The target is a lipocalin/cytosolic fatty-acid binding domain-containing protein from Dikarya: MRPSLATFLLSGVLASSAVPSTWDGECFYPAADIGFELDSYLGRWYQVAGTIAPFTAGCKCIFAEYQLNDNGTVQVNNTCEAQGAPVNILGSAAPAHPSYGAAGVFRVQFPGQPGPSCHGPNYIVQDYTGDVAIVQSNNFSTLFVLSREQRPPAAVLDAWIERAGLLGSDLKQVVKTDQEGCAFT

The starting design is a 71-residue helical minibinder: MDKEQKKRPLEDIREAIIKGDKEKLKKLFLVIKHAGLEEEFIEILEELIEKGYDEEKIEDAAELYLESLEQ

The site centres on target W23 and F28, both in strands, with loop residues D24, G25, E26, N139 and F140 around them and an N-terminal helix nearby. The binder's first two helices gather around W23, and the second continues across F28 to F140. No binder here has been made or tested, so every structure and outcome is computed.

The first mutant combines D to Q at position 12 with V to P at position 31, and the pair is predicted to favor binding. Binder Q12 keeps the hydrogen bond to target W23, also rests against W23 and G25, and bonds to the G25 backbone. P31, like the valine, touches target W23 and F28. The longer amide plausibly reaches further, though neither substitution is isolated. This becomes the current lead.

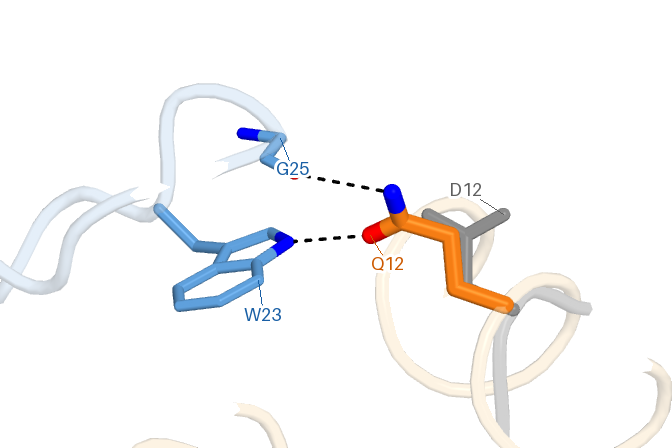
D to Q at position 12 beside target W23 and G25, with the old binder laid onto the new pose, the old side chain gray, the new one orange and the target's residues blue. Only one of the repeated predictions is pictured each time, with dashes for its possible hydrogen bonds; some don't hold up in repeat predictions, and the text doesn't count them.

With L to F at position 30 and E to Y at position 55, predicted binding surpasses that of the current lead. The ring of binder F30 retains target F28 and N139 and adds F140. Y55, replacing a glutamate with no steady contact, meets target M1 and L5. Both bring aromatic surface to greasy partners, and both are carried forward.

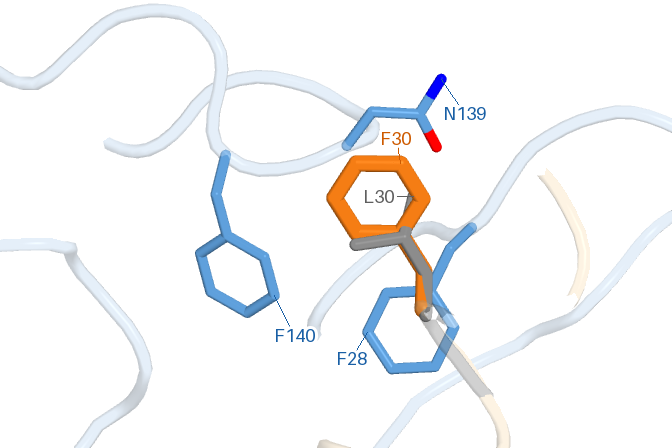
L to F at position 30, with target F28, N139 and F140.

Should P to V at position 31 and Y to F at position 65 be made, recognition is expected to deteriorate sharply. Binder P31 lies against target W23 and F28, and Y65 against target F8, but the mutant cannot be placed reliably. Valine is tolerated in the starting design, so the lost hydroxyl or the changed background may matter.

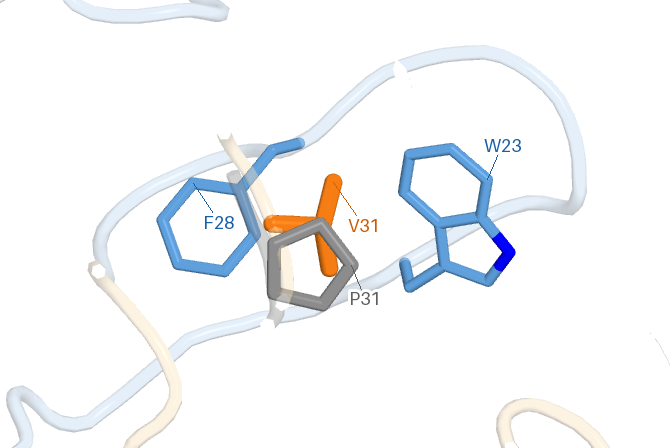
P to V at position 31 near target W23 and F28, with the mutant laid onto the earlier design's pose.

Predicted affinity after R to Q at position 8 is greatly reduced. Binder R8 hydrogen-bonds to the backbone of target D24 and touches G25, whereas the shorter glutamine only leans on W23. In this background, the arginine's hold on the loop seems hard to replace.

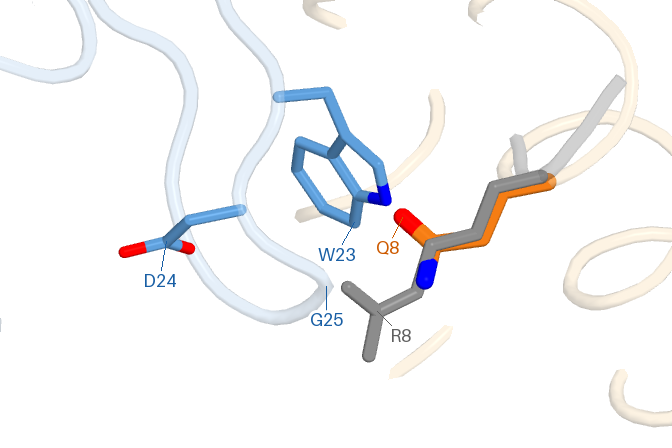
R to Q at position 8, with target W23, D24 and G25.

When S to Y at position 68 is introduced, modelled binding is much weakened. The serine has no steady partner on the target and the mutant has no dependable pose, so the contacts offer no explanation.

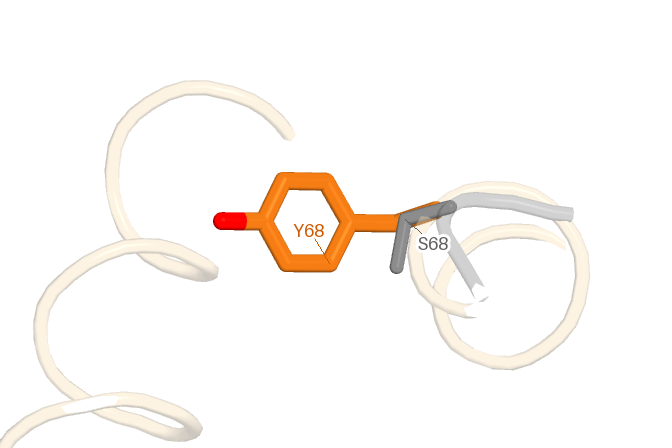
S to Y at position 68, with no target residue close enough to draw.

Together, E to K at position 38 and L to M at position 66 are predicted to disfavor binding strongly. Binder E38 sits against target L14, and L66 against target F8, while the mutant's placement is uncertain. Either the charge reversal or the more flexible methionine could be responsible.

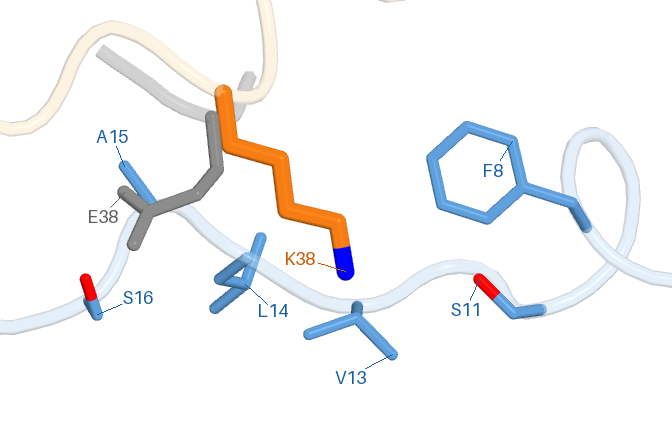
E to K at position 38, with target F8, S11 and V13 through S16.

With F to W at position 30, computed binding trails far behind that of the current lead. Phenylalanine fits among target F28, N139 and F140, but tryptophan yields no trustworthy complex. The larger indole is probably too bulky for that space.

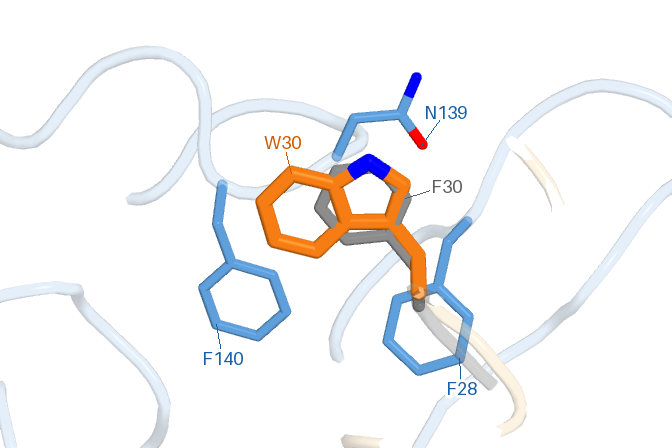
F to W at position 30, with target F28, N139 and F140.

Should E to A at position 38 be made alone, recognition is predicted to deteriorate badly. The glutamate lies along target L14, and with alanine no convincing pose emerges. Taken with the lysine mutant, this suggests that the target's loop wants both the reach and the carboxylate.

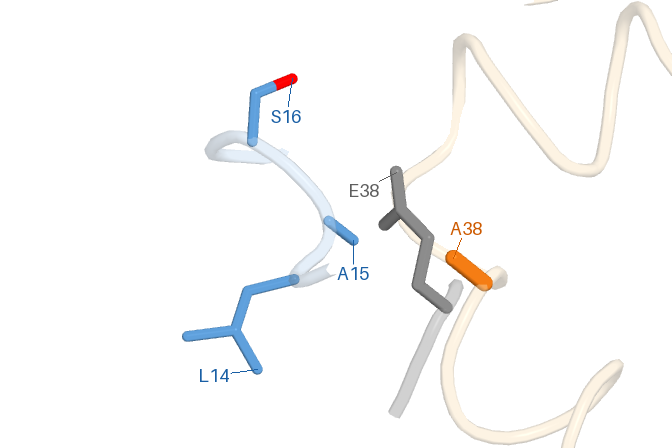
E to A at position 38, with target L14, A15 and S16.

Expected affinity after D to V at position 60 and A to L at position 62 is greatly reduced. Binder D60 has no steady target contact, and A62 just grazes target L5 and F8. Leucine might crowd the target's helix, but with two substitutions and no reliable pose, that is a guess.

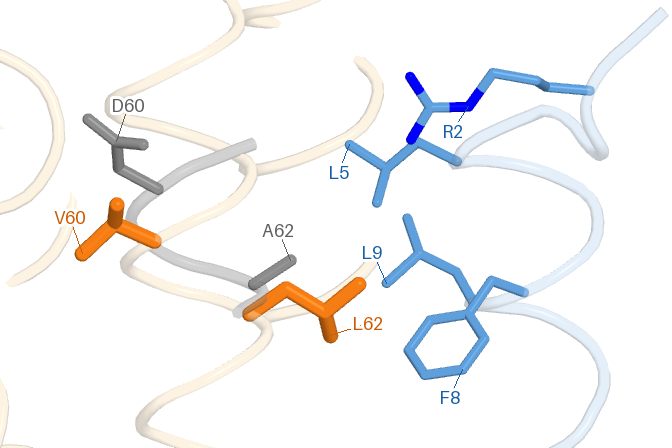
D to V at position 60 and A to L at position 62, with target R2, L5, F8 and L9.

When F to Y at position 41 and E to G at position 59 are introduced, predicted binding is severely weakened. Neither ring at 41 engages the target steadily, while glycine gives up the contact of binder E59 with target L5. Glycine may also loosen the fourth helix, and the new hydroxyl could disturb the binder's own fold.

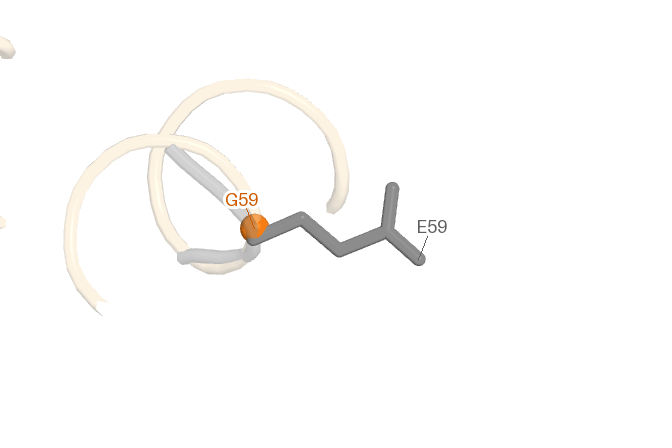
E to G at position 59, with the old binder laid onto the new pose and no target residue close enough to draw.

In the binder's third helix, I to L at position 49 is predicted to favor binding. Isoleucine only brushes target L5 and L9, whereas leucine settles against L5, and binder A62 now meets target F8. Moving the branch outward apparently improves the hydrophobic fit. This is the new current lead.

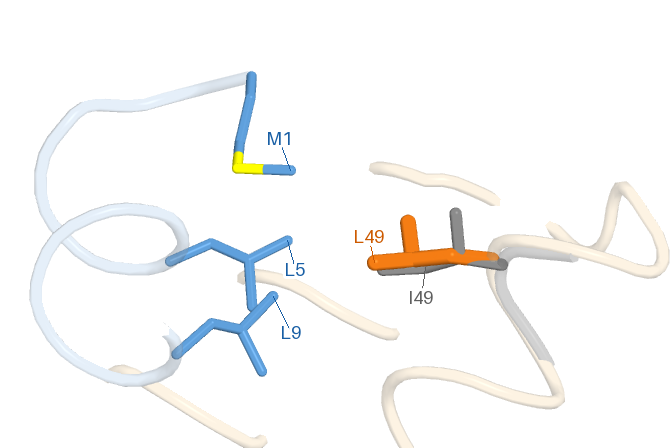
I to L at position 49, with target M1, L5 and L9.

With R to Q at position 8 and P to A at position 9, modelled binding surpasses that of the current lead. Binder Q8 loses the bond to target D24 and only skims the loop, while A9 keeps proline's contact with target W23. Binder M1 gains a backbone hydrogen bond with target S21 and a contact with F28, and binder Q5 reaches target T22. Since Q8 alone fares poorly in the earlier background, alanine may compensate by letting the binder's N-terminus settle differently. Both substitutions are kept.

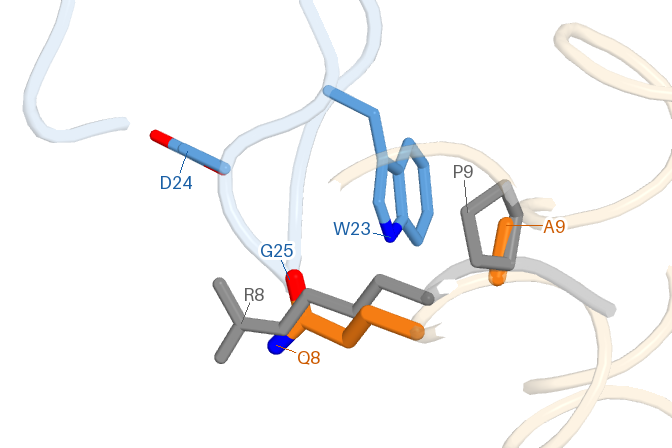
R to Q at position 8 and P to A at position 9, with target W23, D24 and G25.

Should F to L at position 30 be made, recognition is expected to deteriorate. Leucine holds target F28 and N139 but loses F140, and binder L45 and I58 slip off target L9 and L5. This reversion isolates the contribution of F30, which probably comes from spanning both target rings.

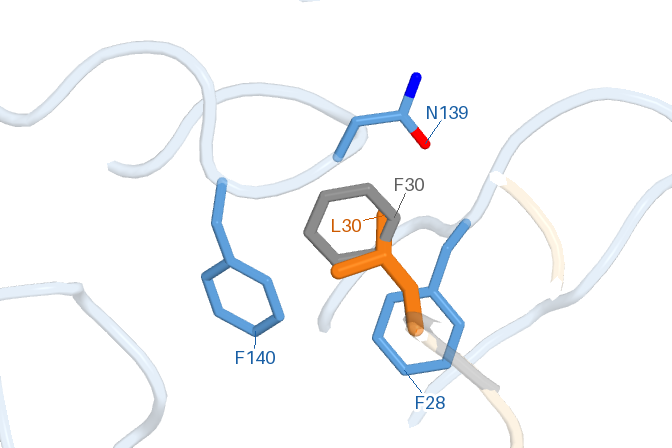
F to L at position 30, with target F28, N139 and F140.

Predicted affinity after Q to M at position 71 is essentially unchanged. Either side chain, at the binder's very end, only grazes target D170 and K172. The current lead stands.

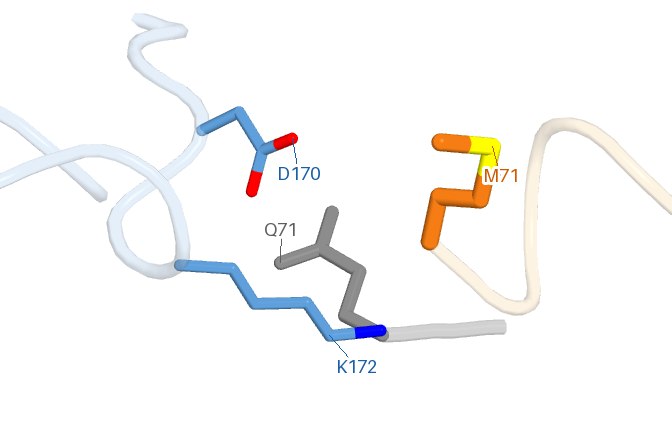
Q to M at position 71, with target D170 and K172.

When E to H at position 46 is introduced, computed binding is weakened. Glutamate rests against target L9, presumably through its methylenes, and the stiffer histidine finds no lasting contact.

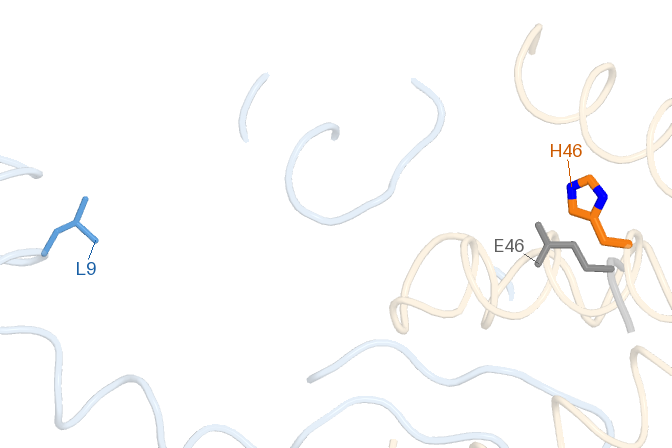
E to H at position 46, with target L9.

Combining Q to E at position 12 with E to D at position 59 is predicted to disfavor binding heavily. Binder D59 keeps target L5 and adds hydrogen bonds to its backbone and to S4. E12, however, loses both of glutamine's hydrogen bonds, and binder Q5, A9 and K24 lose contacts with target T22, W23 and E26. I suspect position 12, since a carboxylate cannot donate to a backbone carbonyl, but the pairing leaves that unproven.

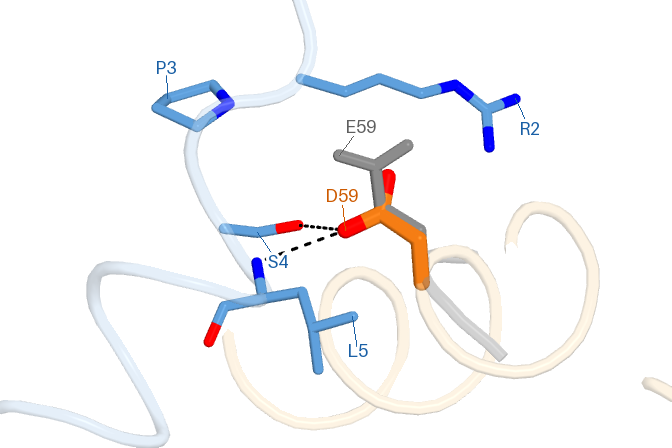
E to D at position 59, with target R2, P3, S4 and L5.

With E to P at position 59, predicted binding trails that of the current lead. The contact with target L5 disappears and the pose shifts, pulling binder L45 and E46 off target L9 and breaking the backbone bond between binder H34 and target V19. Proline may distort the fourth helix.

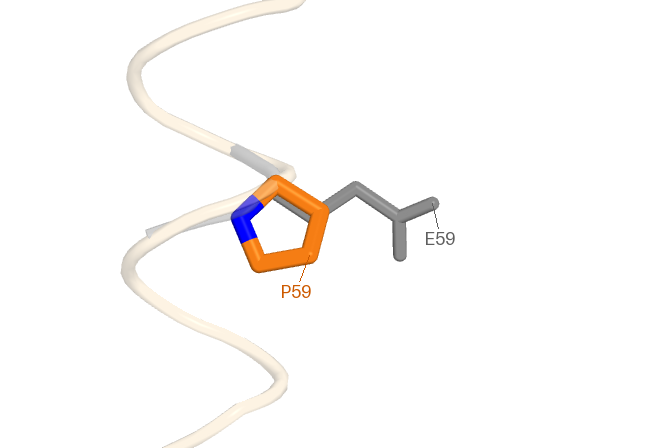
E to P at position 59, with the old binder laid onto the new pose and no target residue close enough to draw.

Should F to S at position 30 and E to K at position 59 be made, recognition is expected to deteriorate steeply, and no credible pose results. Serine is probably too small to cover target F28 and F140, while lysine reverses the charge beside target L5. Their shares cannot be separated.

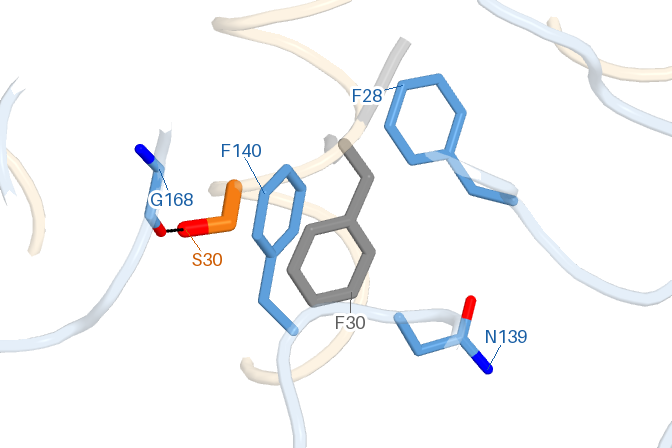
F to S at position 30, with target F28, N139, F140 and G168.

The best design carries Q8, A9, Q12, F30, P31, L49 and Y55, and is predicted to bind far better than the start, with a confidently modelled interface: MDKEQKKQALEQIREAIIKGDKEKLKKLFFPIKHAGLEEEFIEILEELLEKGYDYEKIEDAAELYLESLEQ

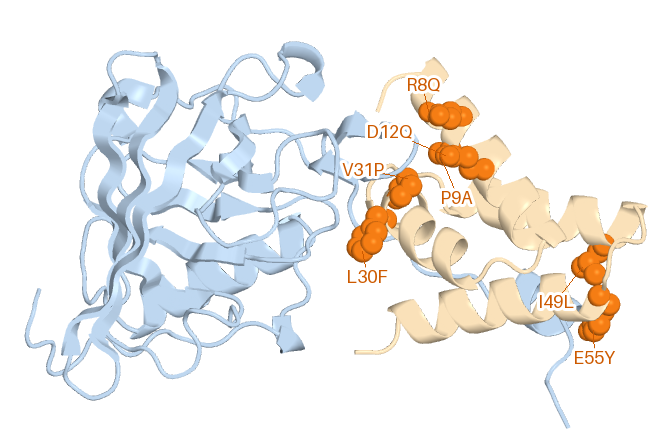
The final complex, with the target pale blue, the binder pale orange and side chains that differ from the start as orange spheres.

The predictions favor a binder that covers two hydrophobic patches. At the first, binder M1, A9, L28 and P31 enclose target W23, with a neutral amide at 12 bonding to W23 and G25, and lysines at 24 and 27 pairing with target E26. Phenylalanine at 30, ahead of leucine and well ahead of tryptophan, joins H34 over target F28 and F140.

At the second, the target's helical L5, F8 and L9 take binder L45, L49, Y55, I58, A62 and L66, along with the glutamates at 46 and 59. Around it, binder E38 holds the target's V13 to A15 loop, and binder D60 and E63 pair with target R2.

The predictions argue against trimming E38, placing histidine at 46, proline at 59 or tyrosine at 68, and introducing Q8 without A9.